Mutations in a minibinder against a SnoaL-like protein

The target was a SnoaL-like domain-containing protein from Sphingomonas.

Target sequence: MRTDGYSPAALVHAFYKARQDRDPEALRSWLADDVCWNEPVVGDHMGCLRGADAVVDMLKRALAATDGTFSLRVASVVETQSHCAAVIEWSADKNGKTIQGQDMAVFGFKGGSIAEASFFASDITNDQAFRES

Starting binder: MSEEEEDIVEALLLLFKLVFKFIQRHVKNPKKRLKAYKELKDALLEFIEIVKENEDDEDDFSKKTSKLIYRIFRIIRRIVKRR

This is the structural model for those sequences.
Amino acid sequence: MRTDGYSPAALVHAFYKARQDRDPEALRSWLADDVCWNEPVVGDHMGCLRGADAVVDMLKRALAATDGTFSLRVASVVETQSHCAAVIEWSADKNGKTIQGQDMAVFGFKGGSIAEASFFASDITNDQAFRES
Amino acid sequence: MSEEEEDIVEALLLLFKLVFKFIQRHVKNPKKRLKAYKELKDALLEFIEIVKENEDDEDDFSKKTSKLIYRIFRIIRRIVKRR
């Protein structure tokens, strides 16, 4: 499905709706084939993931890691003609307990698709702190 | 949002993206990199609030965005100073 006519904010909302709907075909339809997905990761290499298929696979694995309980909502957006910043609130169930967090991202666009995402996520910090506490 | 304000917002979003990539490329120590990302995250959070409030006071918008730009450049300076 084409995304022609969607503003940057509308496209981000549609992408996160597809995440919430667990719809990988819809997820892929919002991503440029050559999307660059940047997340901070612990380790030797940066979390720069390239390609729509790779991003969708990563998002599916993230959902599976929470036994399908991972839930996300776009809480706030700011857009321009070419970019969108978003605050994403998320929750998941872990060991019978609900955990919650807040991610932030800046999205760039090409031809009505998400072409780049840069995450300023605290997930890595929260996950590491959670395991060590 | 005025055309001038949108241009400022666009420039700042591009700056956040560039600083994110700069940190990613140049800060190899995981703890230092995480700290830099957290500082940039806090700045982005404040930026989103400034833009959403889109106050009637043009001087307030300019003052807040200038302060934010200063914070972003402090992050860059700290990285460059160390390496």

All structures and changes in binding described here were predicted by computer, not observed in experiments.

1. Val9Ile + Leu13Glu + Phe20Trp + Val51Phe ranked far worse than the starting design, which remained the running best. Val9 had rested on the target's Thr80, Val51 on its Val78, and Phe20 on its Pro40, Phe120 and their neighbours. The mutant could not be placed reliably. Three larger side chains and a charge near the target's Ala85 and Val106 were all plausible culprits.

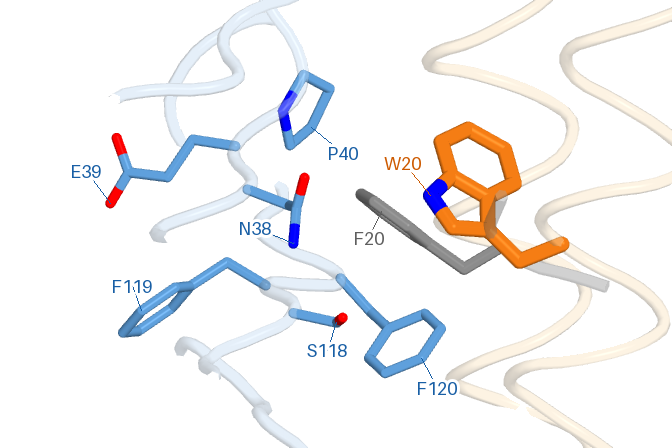
Phe20Trp overlaid on the earlier pose near target Asn38, Pro40 and Phe120, with the old side chain gray, the new one orange and target residues blue. Each close-up shows one of several predicted models, with close polar atoms joined by dashes; some don't hold up in repeat predictions, and the text doesn't count them.

2. Phe20His ranked better and became the running best. In the first helix, histidine kept contact with the target's Asn38, Ser118 and Phe120, gave up Pro40, and hydrogen-bonded to the backbone of Phe119. This partly polar patch seemed to favor a ring that could both pack and form a hydrogen bond.

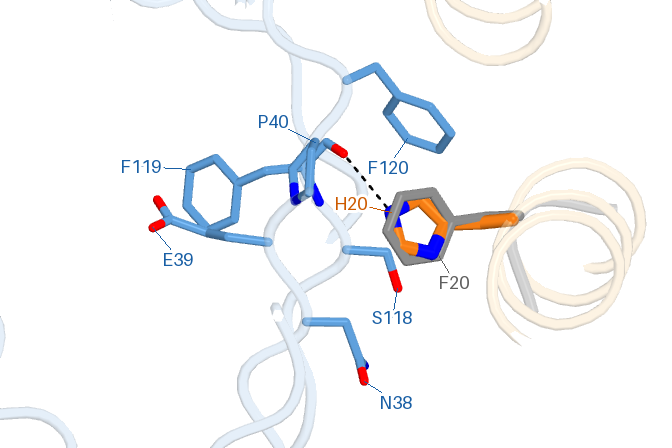
Phe20His beside target Asn38, Ser118, Phe119 and Phe120.

3. Glu6Arg + Leu45Asp was predicted to be damaging and was dropped. Arg6 lost glutamate's hydrogen bond to the backbone of the target's Gln81, while Asp45, in the second helix, put a charge against its greasy Met104. Either could have outweighed a new salt bridge from binder Lys41 to target Asp123.

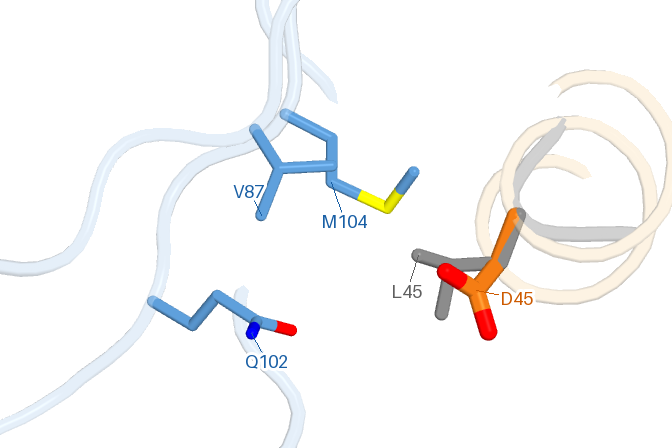
Leu45Asp near target Val87, Gln102 and Met104.

4. Gln24Lys left the ranking about the same and was not kept. Glutamine had only grazed the target, whereas lysine hydrogen-bonded to its Asn38 and lay against Gly47. Perhaps these contacts merely repaid the cost of immobilizing a flexible side chain.

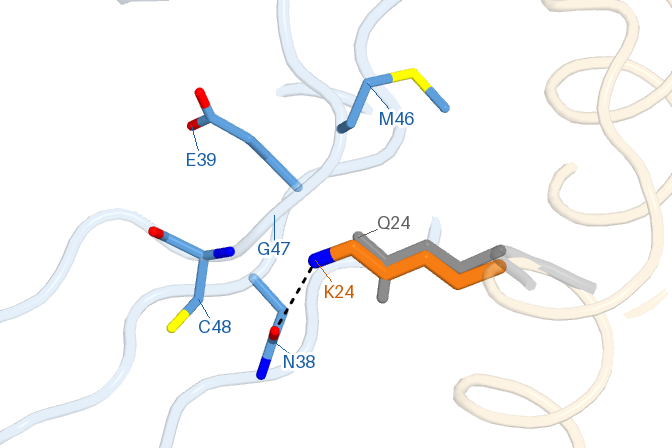
Gln24Lys near target Asn38, Met46 and Gly47.

5. Lys17Met + Tyr37Met was superior by the score and became the running best. Lys17 had formed a hydrogen bond with the target's His83 and a salt bridge with Glu116. Methionine surrendered both but lay against Val106 and Glu116, while Met37 loosened tyrosine's contact with target Pro40. An uncharged chain may have suited the surface around Val106, although neither mutation was tested alone.

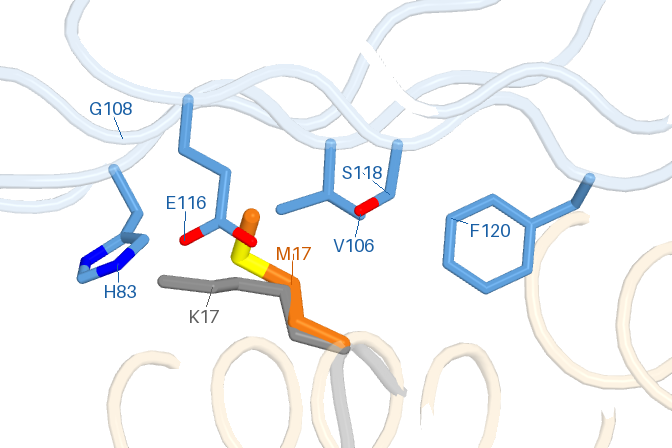
Lys17Met among target His83, Val106 and Glu116.

6. Leu14Met + Phe16Ile + His20Met + Leu44Phe ranked level with the running best, which stayed in place. Met14 still met the target's His83, and Phe44 extended leucine's reach to Ala85 and Ala105. However, Ile16 drew back from target Phe120, and Met20 lacked the bond to the Phe119 backbone. Gains and losses may have cancelled.

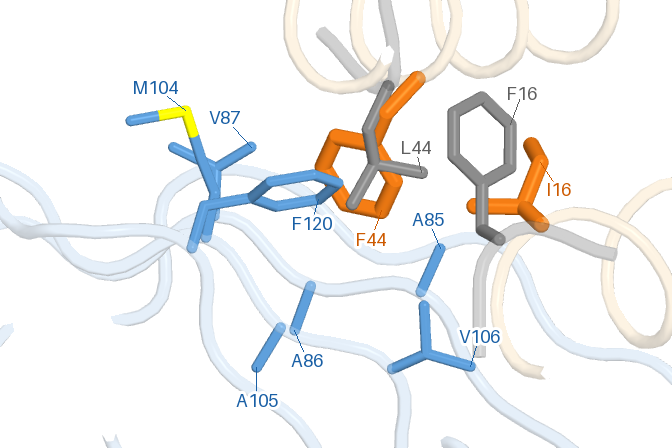
Leu44Phe and Phe16Ile near target Ala85, Met104, Val106 and Phe120.

7. Glu10Ala was expected to reduce affinity and was discarded. Glutamate had hydrogen-bonded to the target's Thr80, Ser82 and His83; alanine could only lean on Thr80. Binder Glu6 also lost its hold on that loop, suggesting that Glu10 anchored this end of the first helix.

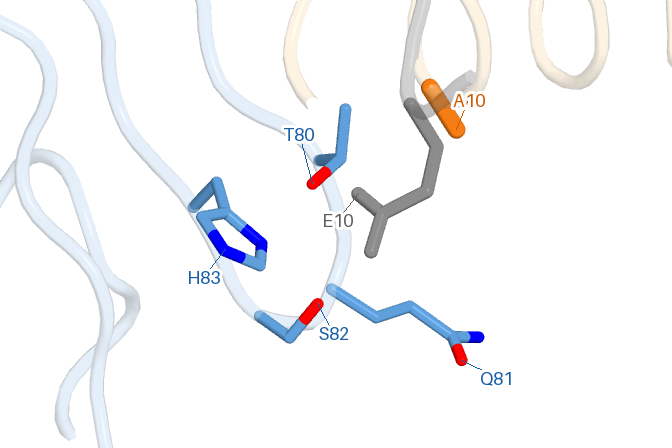
Glu10Ala beside target Thr80, Gln81, Ser82 and His83.

8. Leu14Ile + Pro30Lys + Lys41Tyr + Ile79Val was predicted to be advantageous, and all four were carried forward. Ile14 stayed on the target's His83, and positions 30 and 79 made no lasting contact. Tyr41 retained lysine's contacts with target Met104, Phe120 and Ala121, added Asp103 and Ser122, and hydrogen-bonded to the side chain and backbone of Gln102. A broad ring with a polar tip plausibly suited this mixed surface, but its contribution was not isolated.

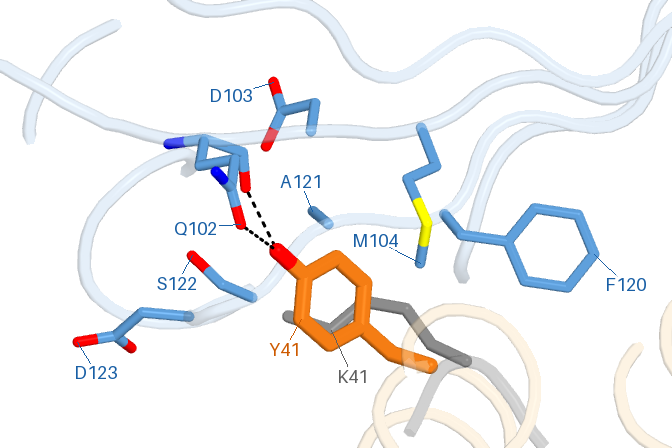
Lys41Tyr among target Gln102, Met104, Phe120 and Ser122.

9. Arg25Lys made no appreciable difference to the ranking and was set aside. Arginine had sat near the like-charged Arg50 of the target, while lysine found no stable partner. The swap preserved the positive charge, and any relief from repulsion was apparently small.

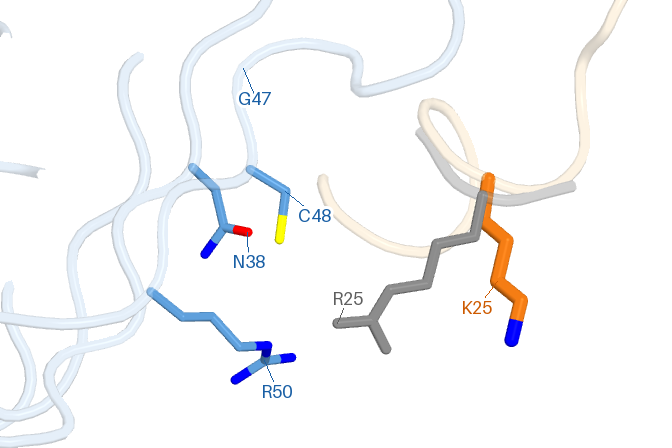
Arg25Lys near target Cys48 and Arg50.

10. Lys30Glu + Ile48Val was predicted to be tolerated, but did not displace the running best. Glu30 gained a hydrogen bond to the backbone of the target's Gly43. The shorter Val48 kept target Val78 and Met104 but no longer reached Ala85 or Val87. Either the effects offset each other or both were minor.

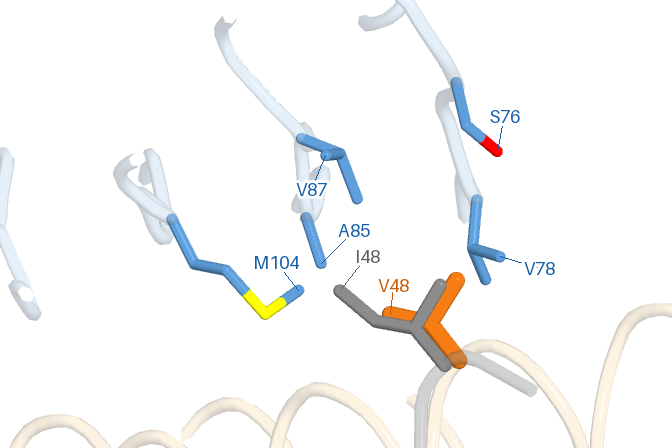
Ile48Val near target Val78, Ala85, Val87 and Met104.

11. Val9Ala + Glu10Ser + Leu13Trp + Phe16Glu was far inferior by the score and was rejected. Ala9 nearly lost the target's Thr80, and Ser10 kept bonds to Thr80 and Ser82 but not those to the loop's backbone. Trp13 added target Val78 to leucine's contacts, and Glu16 placed a charge near Phe120. Binder Met17 and His20 also shed contacts, so the first helix may have been seated less well.

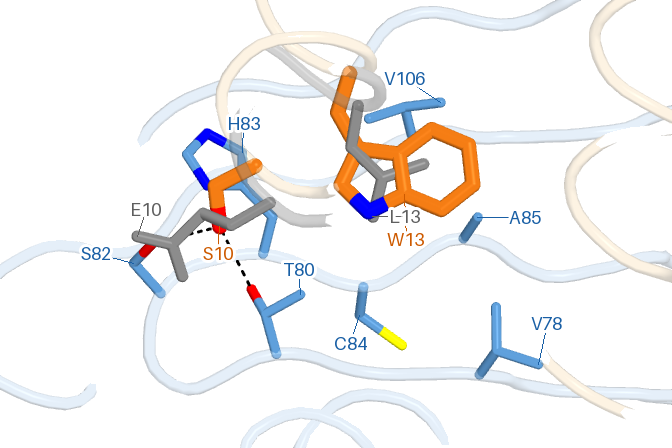
Leu13Trp and Glu10Ser near target Val78, Thr80, Ser82 and Val106.

12. Val51Trp ranked worse, leaving the running best unchanged. Both side chains touched only the target's Val78, so the contacts did not explain the decline. The large ring may simply have been hard to accommodate.

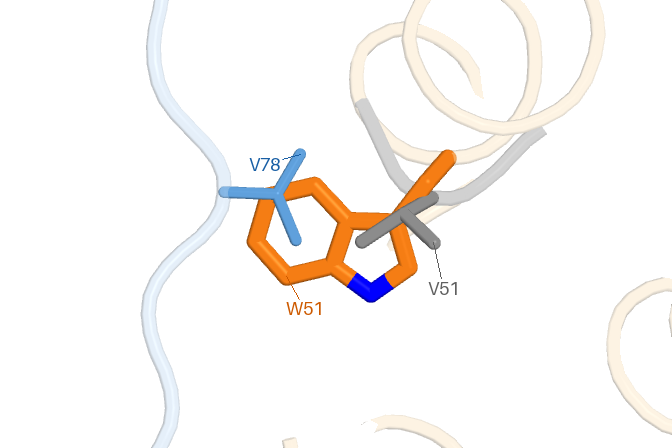
Val51Trp beside target Val78.

13. Leu34Val + Leu44Phe was expected to reduce affinity sharply and was not adopted. Val34 largely lost leucine's contact with the target's Ile124, Phe44 again reached Ala85, and binder Glu10 lost its bonds to the target backbone. Phe44 had appeared without net harm in mutant 6, so the cause may have been Val34, or Phe44 in its new context alongside Tyr41.

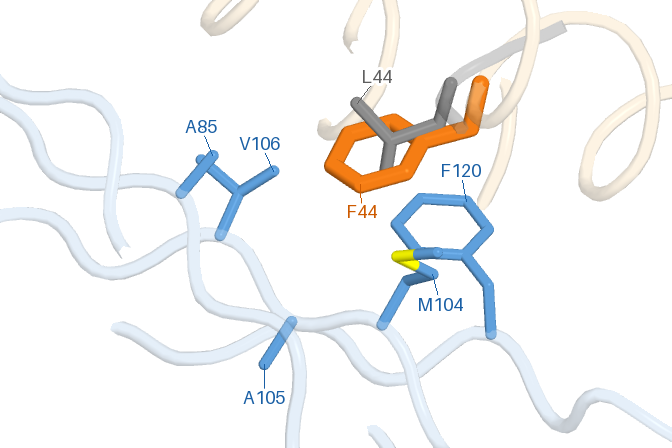
Leu44Phe among target Ala85, Met104, Val106 and Phe120.

14. Met1Leu + Lys30Leu + Leu34Tyr + Leu40Lys ranked far worse and was abandoned. No dependable binding arrangement emerged. Positions 1 and 30 had made little or no contact, whereas Leu34 had covered the target's Ile124 and Leu40 its Phe120. Adding bulk and charge at those hydrophobic contacts was the likelier problem.

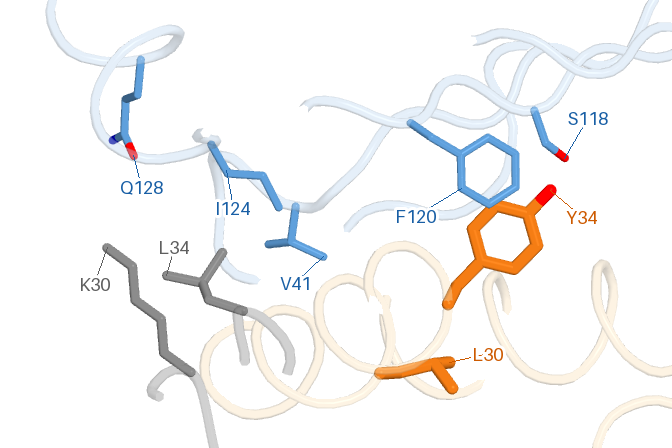
Leu34Tyr and Lys30Leu overlaid on the earlier pose near target Val41, Phe120 and Ile124.

15. Glu10Phe + Phe16Met + Gln24Ala + Met37Lys was predicted to be severely damaging and went no further. Phe10 touched the target's His83 but could not replace glutamate's hydrogen bonds. Ala24 let go of target Met46, Lys37 lost methionine's contacts with Pro40 and Ile124, and position 16 still only brushed Phe120. The losses probably compounded one another.

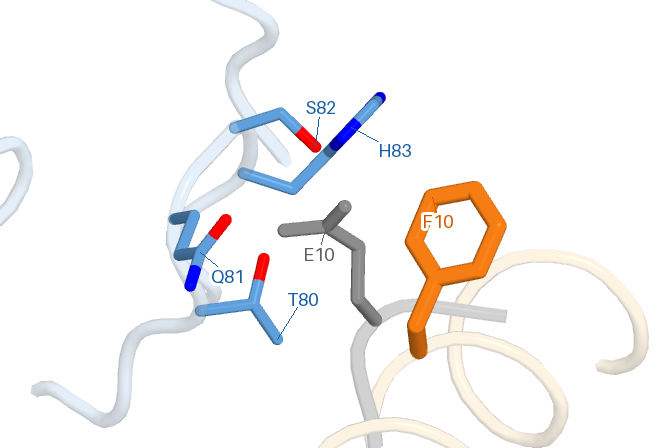
Glu10Phe beside target Thr80, Ser82 and His83.

16. Glu10Asn + Met17Gln + Met37Gln + Val51Ile was inferior by the score, so the running best stood. Asn10 bonded to the target's Thr80, Ser82 and His83 but lost the backbone bonds. Gln17 hydrogen-bonded to target Ser118 and the Val106 backbone, yet gave up Phe107, Glu116 and Ala117. Gln37 lost target Pro40, and Ile51 stayed on Val78. The new polar contacts apparently did not compensate for what was lost.

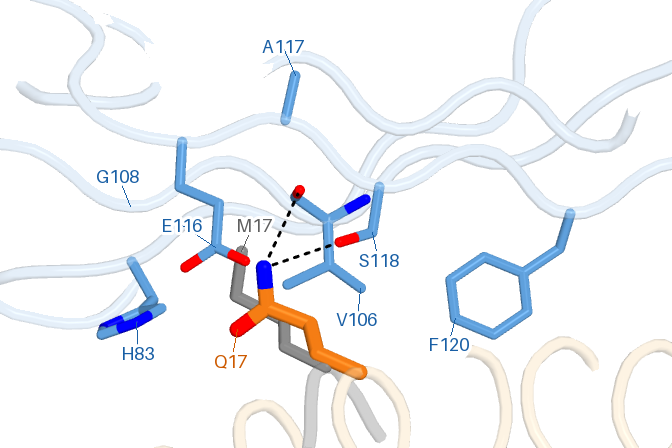
Met17Gln among target Val106, Glu116, Ala117 and Ser118.

The best design overall was mutant 8, which ranked far better than the start and had a confidently predicted interface. It carried Leu14Ile + Lys17Met + Phe20His + Pro30Lys + Tyr37Met + Lys41Tyr + Ile79Val.

Final binder: MSEEEEDIVEALLILFMLVHKFIQRHVKNKKKRLKAMKELYDALLEFIEIVKENEDDEDDFSKKTSKLIYRIFRIIRRVVKRR

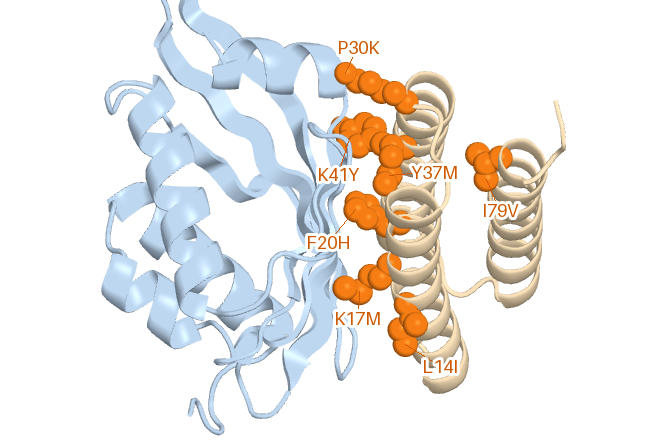
The final complex, with the target pale blue, the binder pale orange and the side chains that differ from the start as orange spheres.

For this target, the predictions favored two helices laying hydrophobic side chains across its strands: binder Leu13 and Met17 on target Val106, Leu40 and Leu44 on Phe120, Leu45 and Ile48 on Met104, and a compact Val51 on Val78. Binder Leu34 and Met37 extended this cover to target Ile124 and Pro40.

Around that core, they favored side chains that hydrogen-bonded to the target's backbone: Glu10 to the Thr80–Ser82 loop, His20 to Phe119, and Tyr41 to Gln102. Single mutations supported Glu10, His20 and Val51; the case for Met17, Met37 and Tyr41 rested on combinations.

The predictions argued against stripping the hydrogen bonds from position 10 or putting a bulky ring at 51, and, less directly, against replacing Leu34 or introducing charges at 13, 16, 37, 40 and 45. Extra contacts alone did not guarantee a better ranking.